# A Nanobody Against a Bacterial PilZ Domain-Containing Protein

A loop proline is the landmark of this site on the target, a bacterial PilZ domain-containing protein. Its nonpolar ring lies beside strands that present valines, a serine and acidic side chains.

Target sequence: MDKNRLIPGRRYLHVRQCMIGGILHEAERWIRCVDVTATGAVFSRDYEAPFELTDAQIARELREGHDR

Starting nanobody (VHH) sequence: QVQLVETGGGLVQAGGSLRLSCAASGRLLSDTAFAWFRQAPGTEREFVALIFHAGNAFYADSVKGRFVISRDNDKNMAYLQMNSLKSEDTAIYYCGAIEPGAGRNYFAAEDYDYWGQGTQVTVSS

Backbone model:
């Protein structure tokens, strides 16, 4: 998704590939936008330690959703 | 290049309140986050609260519901409102600032770029 559409406080669907039992799967999780930075944006899940996704990861891996 | 100065510490009775202030001066990036850590004698610095530039805040479980972090981005100030204070809250409180980046752990004191000198908070029973 376009980084410029991020709104701090809203949740977004994070989609990434992972290996489970040697089989490639797409994993989906809801993450909350915490802040927008010069190089990406900061996210959190369930008040866990915040983490950054880069501009490239946001464009490729993040989806808008209906969950707030 | 960045200086942080804490104020507002002191002696207070259990159940009381204090408000800490952190003034930042120098060149501070606009996406910098502020945090409060505390350290009691014989322990390591412990995460207390964190606030990002957009105003989203995170708290240690031990202070949730009692402490409120806030910031004034125009003044480069961060604040910690401490309510319902307990004797276990007695510590030196440090204001820290961290520039966001890949691999940063915002709850770990060793990842912070700038620190204040600390202010003593003492809670008596």
């Amino acid at each position: 998704m376009d980084k410029n559409r991020l709104i701090p406080g809203r949740r977004y669907l994070h989609v990434r590939q992972c290996m489970i039992g040697g089989i490639l799967h797409e994993a989906e999780r809801w993450i909350r936008c915490v802040d927008v930075t010069a190089t990406g944006a900061v996210f959190s899940r369930d008040y866990e330690a915040p983490f950054e996704l880069t501009d490239a990861q946001i464009a490729r891996e993040l989806r808008e959703g209906h969950d707030r | 290049q960045v200086q942080l100065v804490e104020t507002g510490g002191g002696l207070v009775q259990a159940g009381g309140s204090l408000r800490l202030s952190c003034a930042a001066s120098g060149r501070l990036l606009s996406d910098t986050a502020f945090a409060w850590f505390r350290q009691a004698p014989g322990t390591e610095r412990e995460f207390v609260a964190l606030i990002f530039h957009a105003g989203n805040a995170f708290y240690a479980d031990s202070v949730k519901g009692r402490f409120v972090i806030s910031r004034d981005n125009d003044k480069n100030m961060a604040y910690l409102q401490m309510n319902s204070l307990k004797s276990e809250d007695t510590a030196i409180y440090y204001c820290g600032a961290i520039e966001p980046g890949a691999g940063r752990n915002y709850f770990a004191a060793e990842d912070y770029d700038y620190w204040g000198q600390g202010t003593q908070v003492t809670v008596s029973s």

All structures and effects described here come from computation, and none from experiment. Residues are numbered sequentially along each chain, without an antibody numbering scheme.

The proline is target Pro50, and in the starting model the binder's Phe52, Phe58, Tyr106 and Phe107 gather around it. Binder CDR2 also meets target Val34 and Asp35, CDR1 reaches target Thr37 and Ala38, and CDR3 hydrogen-bonds to target Glu52. Each design alters the baseline, the best binder so far, and is compared with it.

## CDR2 against the strands

Swapped into the baseline, the Phe58Tyr change is predicted to impair binding. Binder Phe58 rests on target Val34, Ser44 and Pro50, whereas the tyrosine design cannot be placed reliably. The added hydroxyl may be awkward to accommodate on this largely nonpolar patch, and phenylalanine stays.

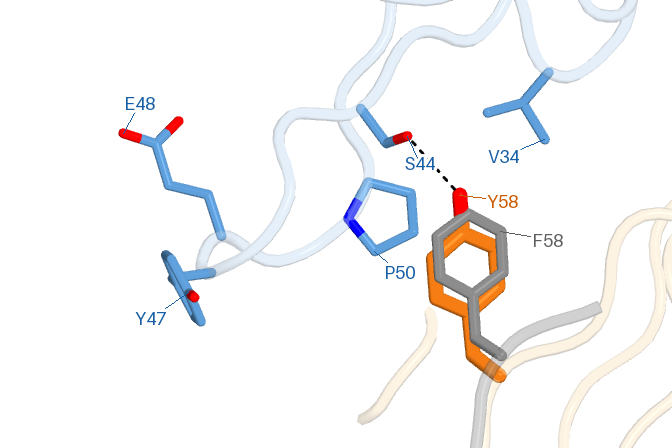
Phe58Tyr, with the old side chain in gray, the new one in orange, and target Val34, Ser44, Tyr47, Glu48 and Pro50 in blue. In every panel, a dashed line is a polar contact in that particular model; some don't hold up in repeat predictions, and the text doesn't count them.

The Ala54His form of the binder is expected to grip the target less tightly. Binder Ala54 fits against target Pro8 and Asp35, and its backbone hydrogen-bonds to that aspartate. With histidine the model finds no dependable arrangement, so how the larger, polar ring disturbs this spot remains unclear.

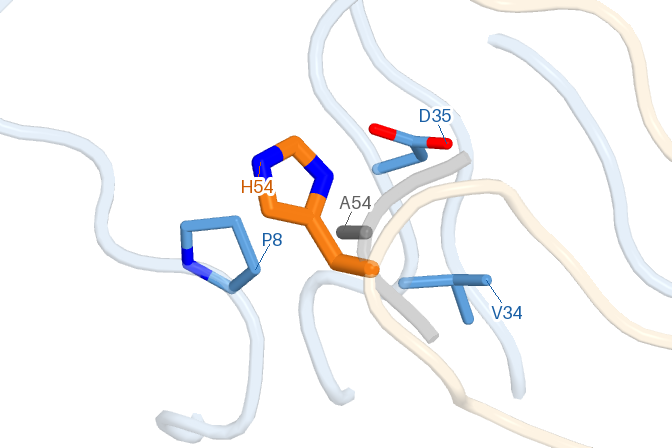
Ala54His beside target Pro8, Val34 and Asp35.

For the Phe52Ile variant, the computed affinity declines. Binder Phe52 spans target Val34, Asp35, Val42 and Pro50, but the isoleucine design has no well-defined position. Isoleucine is also hydrophobic, which suggests that the breadth and flatness of the ring matter.

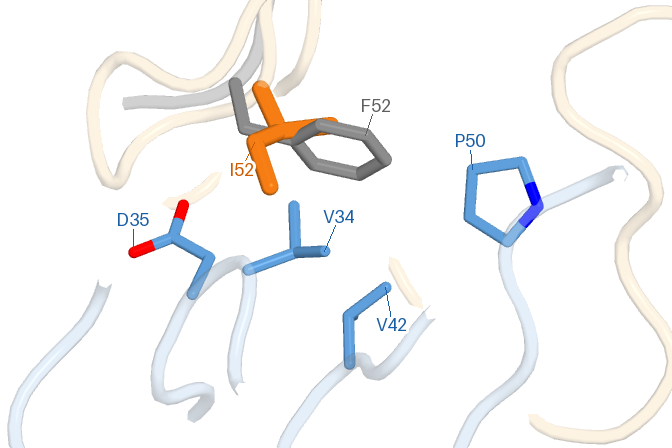
Phe52Ile laid onto the earlier design's pose, with target Val34, Asp35, Val42 and Pro50.

## The loops bearing target Thr37 and Pro50

For the binder carrying Phe52His/Pro100Ser, modelled association is disfavored relative to the baseline. Polar side chains replace both the phenyl ring on the target's valines and the binder proline that leans on target Thr37, and no trustworthy complex emerges. Lost nonpolar contact is a plausible cause, though the cost cannot be divided between the changes.

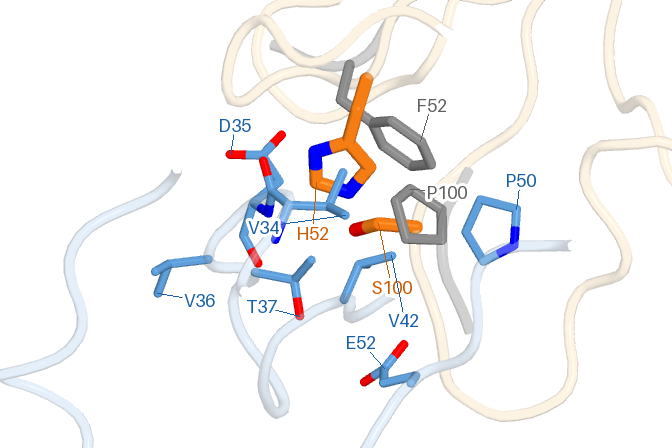
Phe52His/Pro100Ser laid onto the earlier design's pose, with target Val34, Asp35, Thr37, Val42 and Pro50.

Under Phe107Val, the interface is predicted to become weaker. Binder Phe107 covers target Ala49 and Pro50, and the short, branched valine probably cannot reach as far, although its placement is too uncertain to show this. The starting sequence remains the baseline.

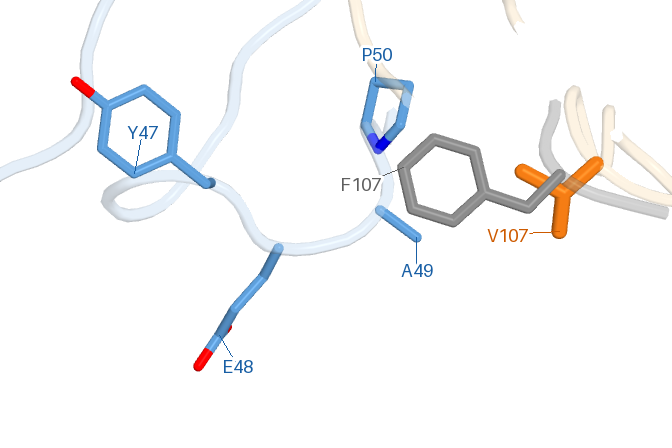
Phe107Val near target Tyr47, Glu48, Ala49 and Pro50.

## Around target Val34 and Asp35

The predicted consequence of Asn56Met is strengthened binding. Binder Asn56 touches target Val34 and hydrogen-bonds to its backbone. Methionine gives up that bond, keeps the valine contact and extends to target Arg32. An arginine has a nonpolar stalk beneath its charged tip, so the flexible methionine may gain more from packing than the amide gains from a bond for which water competes. This design becomes the baseline.

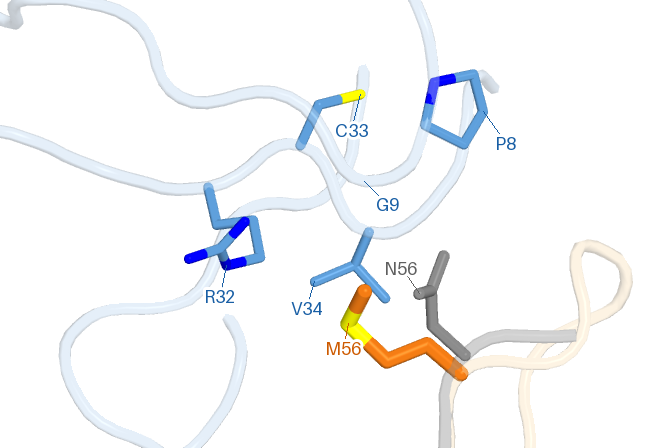
Asn56Met with target Pro8, Gly9, Arg32, Cys33 and Val34.

Introduced into this new baseline, Phe58Tyr again impairs computed binding. This time the tyrosine can be placed: it keeps the contacts with target Val34, Ser44 and Pro50 and adds a hydrogen bond to the serine. Meanwhile, binder Met56 loses its contact with target Arg32. The new bond apparently fails to repay that loss or the cost of stripping water from the hydroxyl.

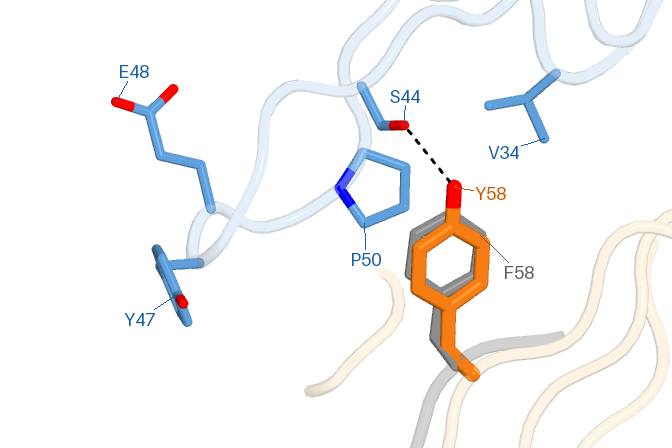
Phe58Tyr among target Val34, Ser44, Tyr47, Glu48 and Pro50.

The His53Gly/Phe58Met form is predicted to hold the target far less tightly. In the baseline, binder His53 bonds through its backbone to target Asp35, and binder Phe58 lies across target Val34, Ser44 and Pro50. The altered binder settles into no convincing position. Glycine may loosen the loop and methionine lacks a flat face, but either change or both could be responsible.

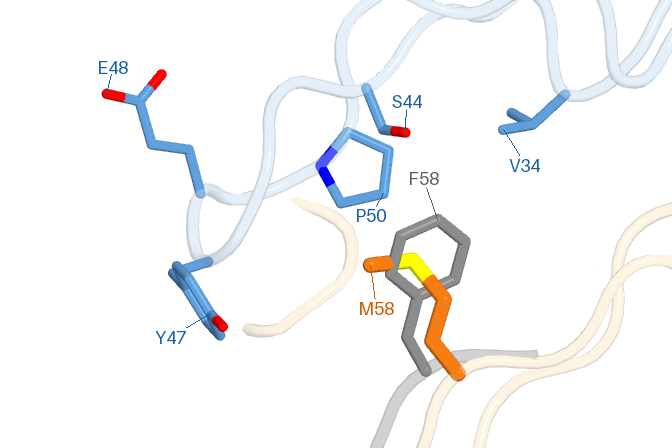
Phe58Met with target Val34, Ser44, Tyr47, Glu48 and Pro50.

For the Phe58Val variant, the expected affinity falls steeply. Here the ring on target Val34, Ser44 and Pro50 is the only thing replaced, and the modelled complex again becomes unreliable. Taken with the tyrosine designs, this suggests that the patch suits a broad side chain without a polar tip.

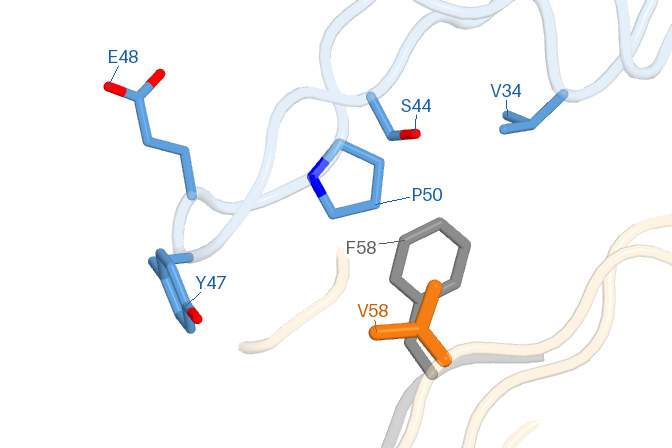
Phe58Val facing target Val34, Ser44, Tyr47, Glu48 and Pro50.

For the binder carrying Ala54Ile, predicted association is strongly disfavored. No clear geometry replaces the fit of alanine against target Pro8 and Asp35. Isoleucine branches close to the main chain and might disturb the backbone hydrogen bond to the aspartate. The baseline still carries only Asn56Met.

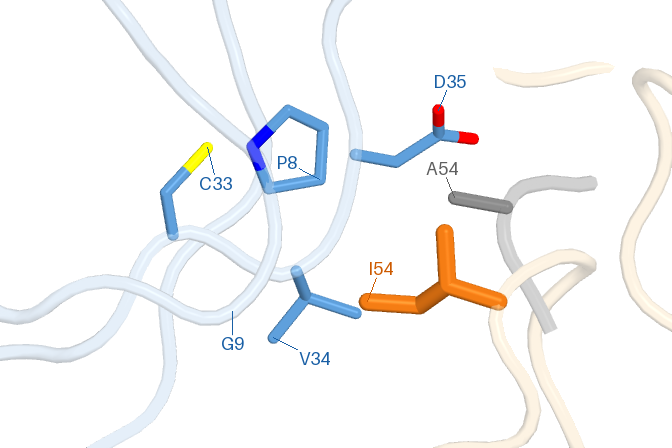
Ala54Ile beside target Pro8, Gly9, Cys33, Val34 and Asp35.

## CDR1 and the rim of the interface

Under Leu28Ile/Ala102Arg, the modelled interface becomes stronger. Binder position 28 has no lasting contact with the target as either residue, and binder position 102 only grazes target Glu52 before and after, so the contacts do not explain the gain. Attraction between arginine and glutamate is conceivable, as is an effect on loop shape, but neither change is tested alone. Both pass into the baseline.

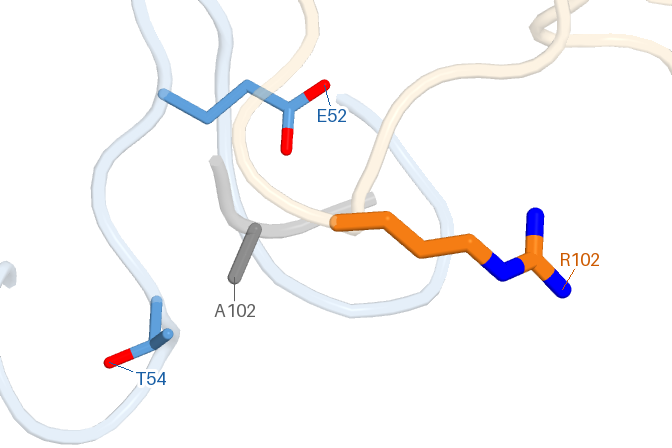
Ala102Arg near target Glu52 and Thr54.

The computed consequence of Asp31Gly/Met56Tyr is weakened binding. Binder Asp31 sits against target Thr37 and hydrogen-bonds to the backbone of target Ala38, whereas glycine merely brushes target Asp35, Val36 and Thr37. Tyrosine keeps the contacts that methionine makes with target Arg32 and Val34. The visible loss is thus in CDR1, although the tyrosine may carry a cost too. Neither change is kept.

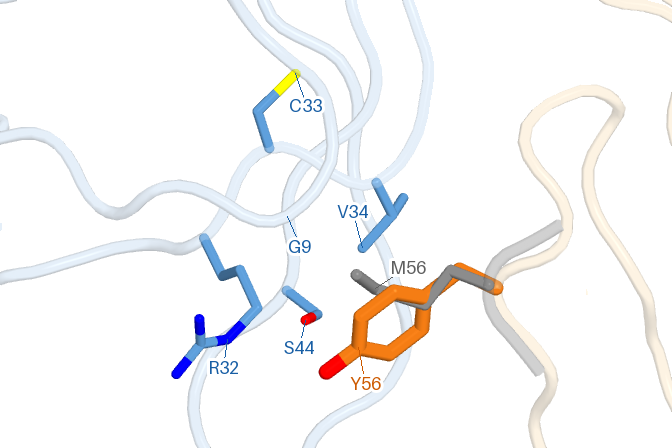
Met56Tyr with target Gly9, Arg32, Cys33, Val34 and Ser44.

## The CDR2 residues over target Asp35

Placed in the baseline, Phe52Leu is predicted to impair binding severely. The ring that bridges target Val34, Asp35, Val42 and Pro50 is gone, and the binder's position becomes uncertain. With leucine and isoleucine both falling short, hydrophobicity alone seems insufficient here.

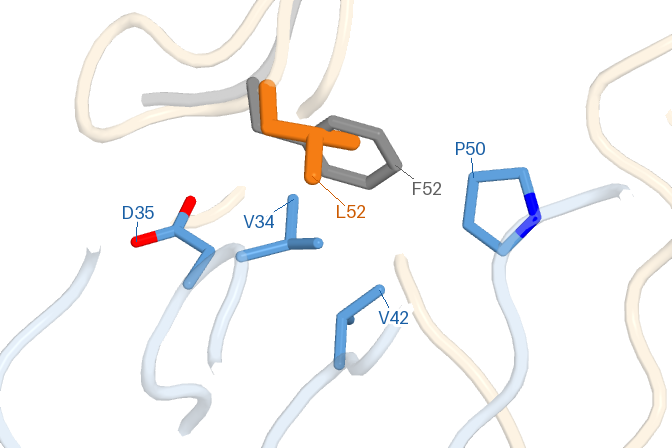
Phe52Leu laid onto the earlier design's pose, with target Val34, Asp35, Val42 and Pro50.

The His53Arg/Ala54Trp form is expected to grip the target about as tightly as the baseline. Arginine forms a salt bridge with target Asp35 in place of the histidine's backbone bond. Tryptophan, like alanine, contacts target Pro8 and Asp35 and hydrogen-bonds to the latter, so bulk at binder position 54 can be tolerated, at least in this pairing.

Elsewhere, binder Leu50 gains contact with target Pro50, but binder Asp31 lets go of target Thr37 and Ala38, and binder Phe52 parts from target Asp35. The gains and losses appear to cancel, and the baseline is unchanged.

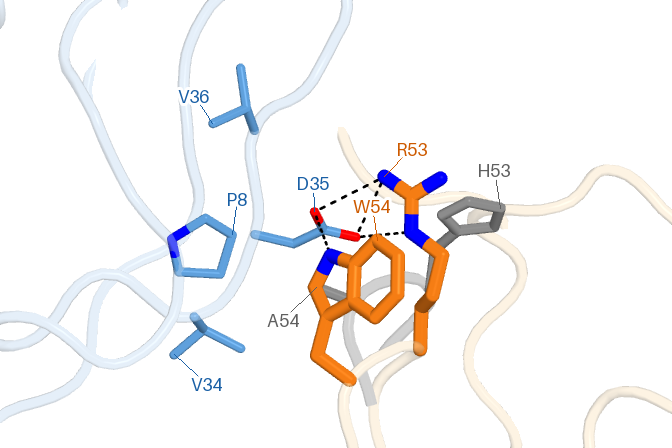
His53Arg/Ala54Trp with target Pro8, Val34, Asp35 and Val36.

## CDR3 at target Pro50 and Glu52

For the Tyr106Phe variant, the predicted affinity improves. In the current baseline, binder Tyr106 lies on target Val42 and Pro50 and hydrogen-bonds to target Glu52. Phenylalanine keeps the nonpolar contacts and rests against the glutamate, which gains a hydrogen bond from the backbone of binder Arg104. Removing the hydroxyl may free the carboxylate to pair with the CDR3 main chain. The change joins the baseline.

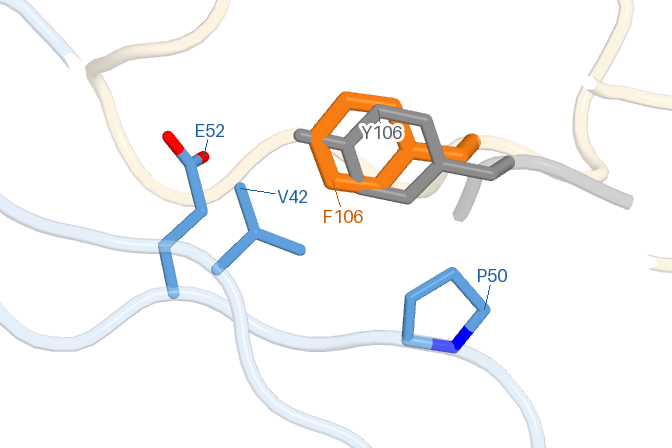
Tyr106Phe with target Val42, Pro50 and Glu52.

For the binder carrying Phe107Tyr, computed association is roughly on par with the baseline. Either ring covers target Ala49 and Pro50, and the hydroxyl gains no partner on the target. Set beside the valine design, this suggests that the ring matters here and its tip much less. Phenylalanine is retained.

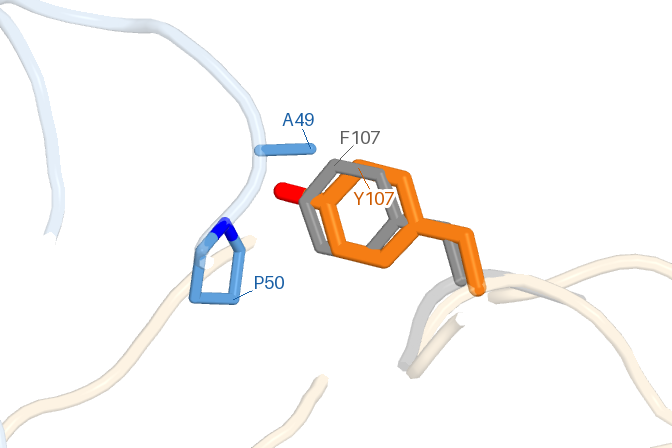
Phe107Tyr against target Ala49 and Pro50.

## The interface as a whole

The best design is Leu28Ile/Asn56Met/Ala102Arg/Tyr106Phe. It is predicted to bind far better than the starting nanobody, with moderate confidence in the modelled interface.

Final sequence: QVQLVETGGGLVQAGGSLRLSCAASGRILSDTAFAWFRQAPGTEREFVALIFHAGMAFYADSVKGRFVISRDNDKNMAYLQMNSLKSEDTAIYYCGAIEPGRGRNFFAAEDYDYWGQGTQVTVSS

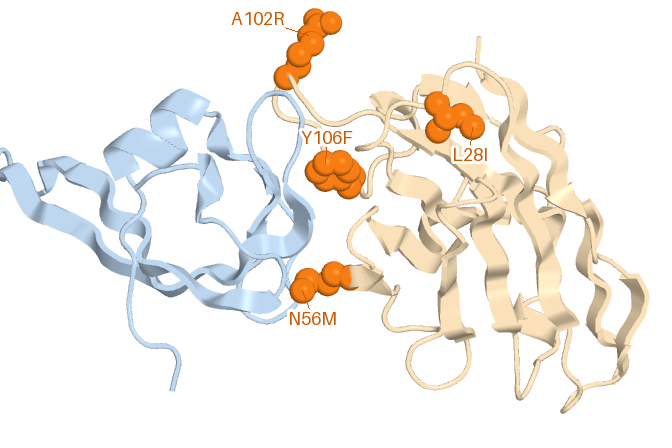
The whole final complex, with the target in pale blue, the binder in pale orange and the side chains that differ from the start as orange spheres.

The predictions favor aromatic rings around target Pro50 and the neighboring valines. Phenylalanine is the best of the residues tried at binder positions 52, 58 and 106, while position 107 accepts phenylalanine or tyrosine. Methionine is preferred to asparagine at binder position 56, where it reaches target Arg32. Binder Ile28 and Arg102 are favored as a pair, for reasons that remain unclear.

The favored polar contacts mostly use the main chain. Binder His53 and Ala54 offer their backbones to target Asp35, and binder Gly101, Gly103 and Arg104 offer theirs to target Glu52. Binder Asp31 bonds to the backbone of target Ala38 and is probably worth keeping.

The predictions argue against aliphatic replacements for the rings at binder positions 52, 58 and 107, and against histidine or isoleucine at position 54. They also disfavor tyrosine at positions 58 and 106, where the plain phenyl ring fares better even though the hydroxyl can find a hydrogen bond.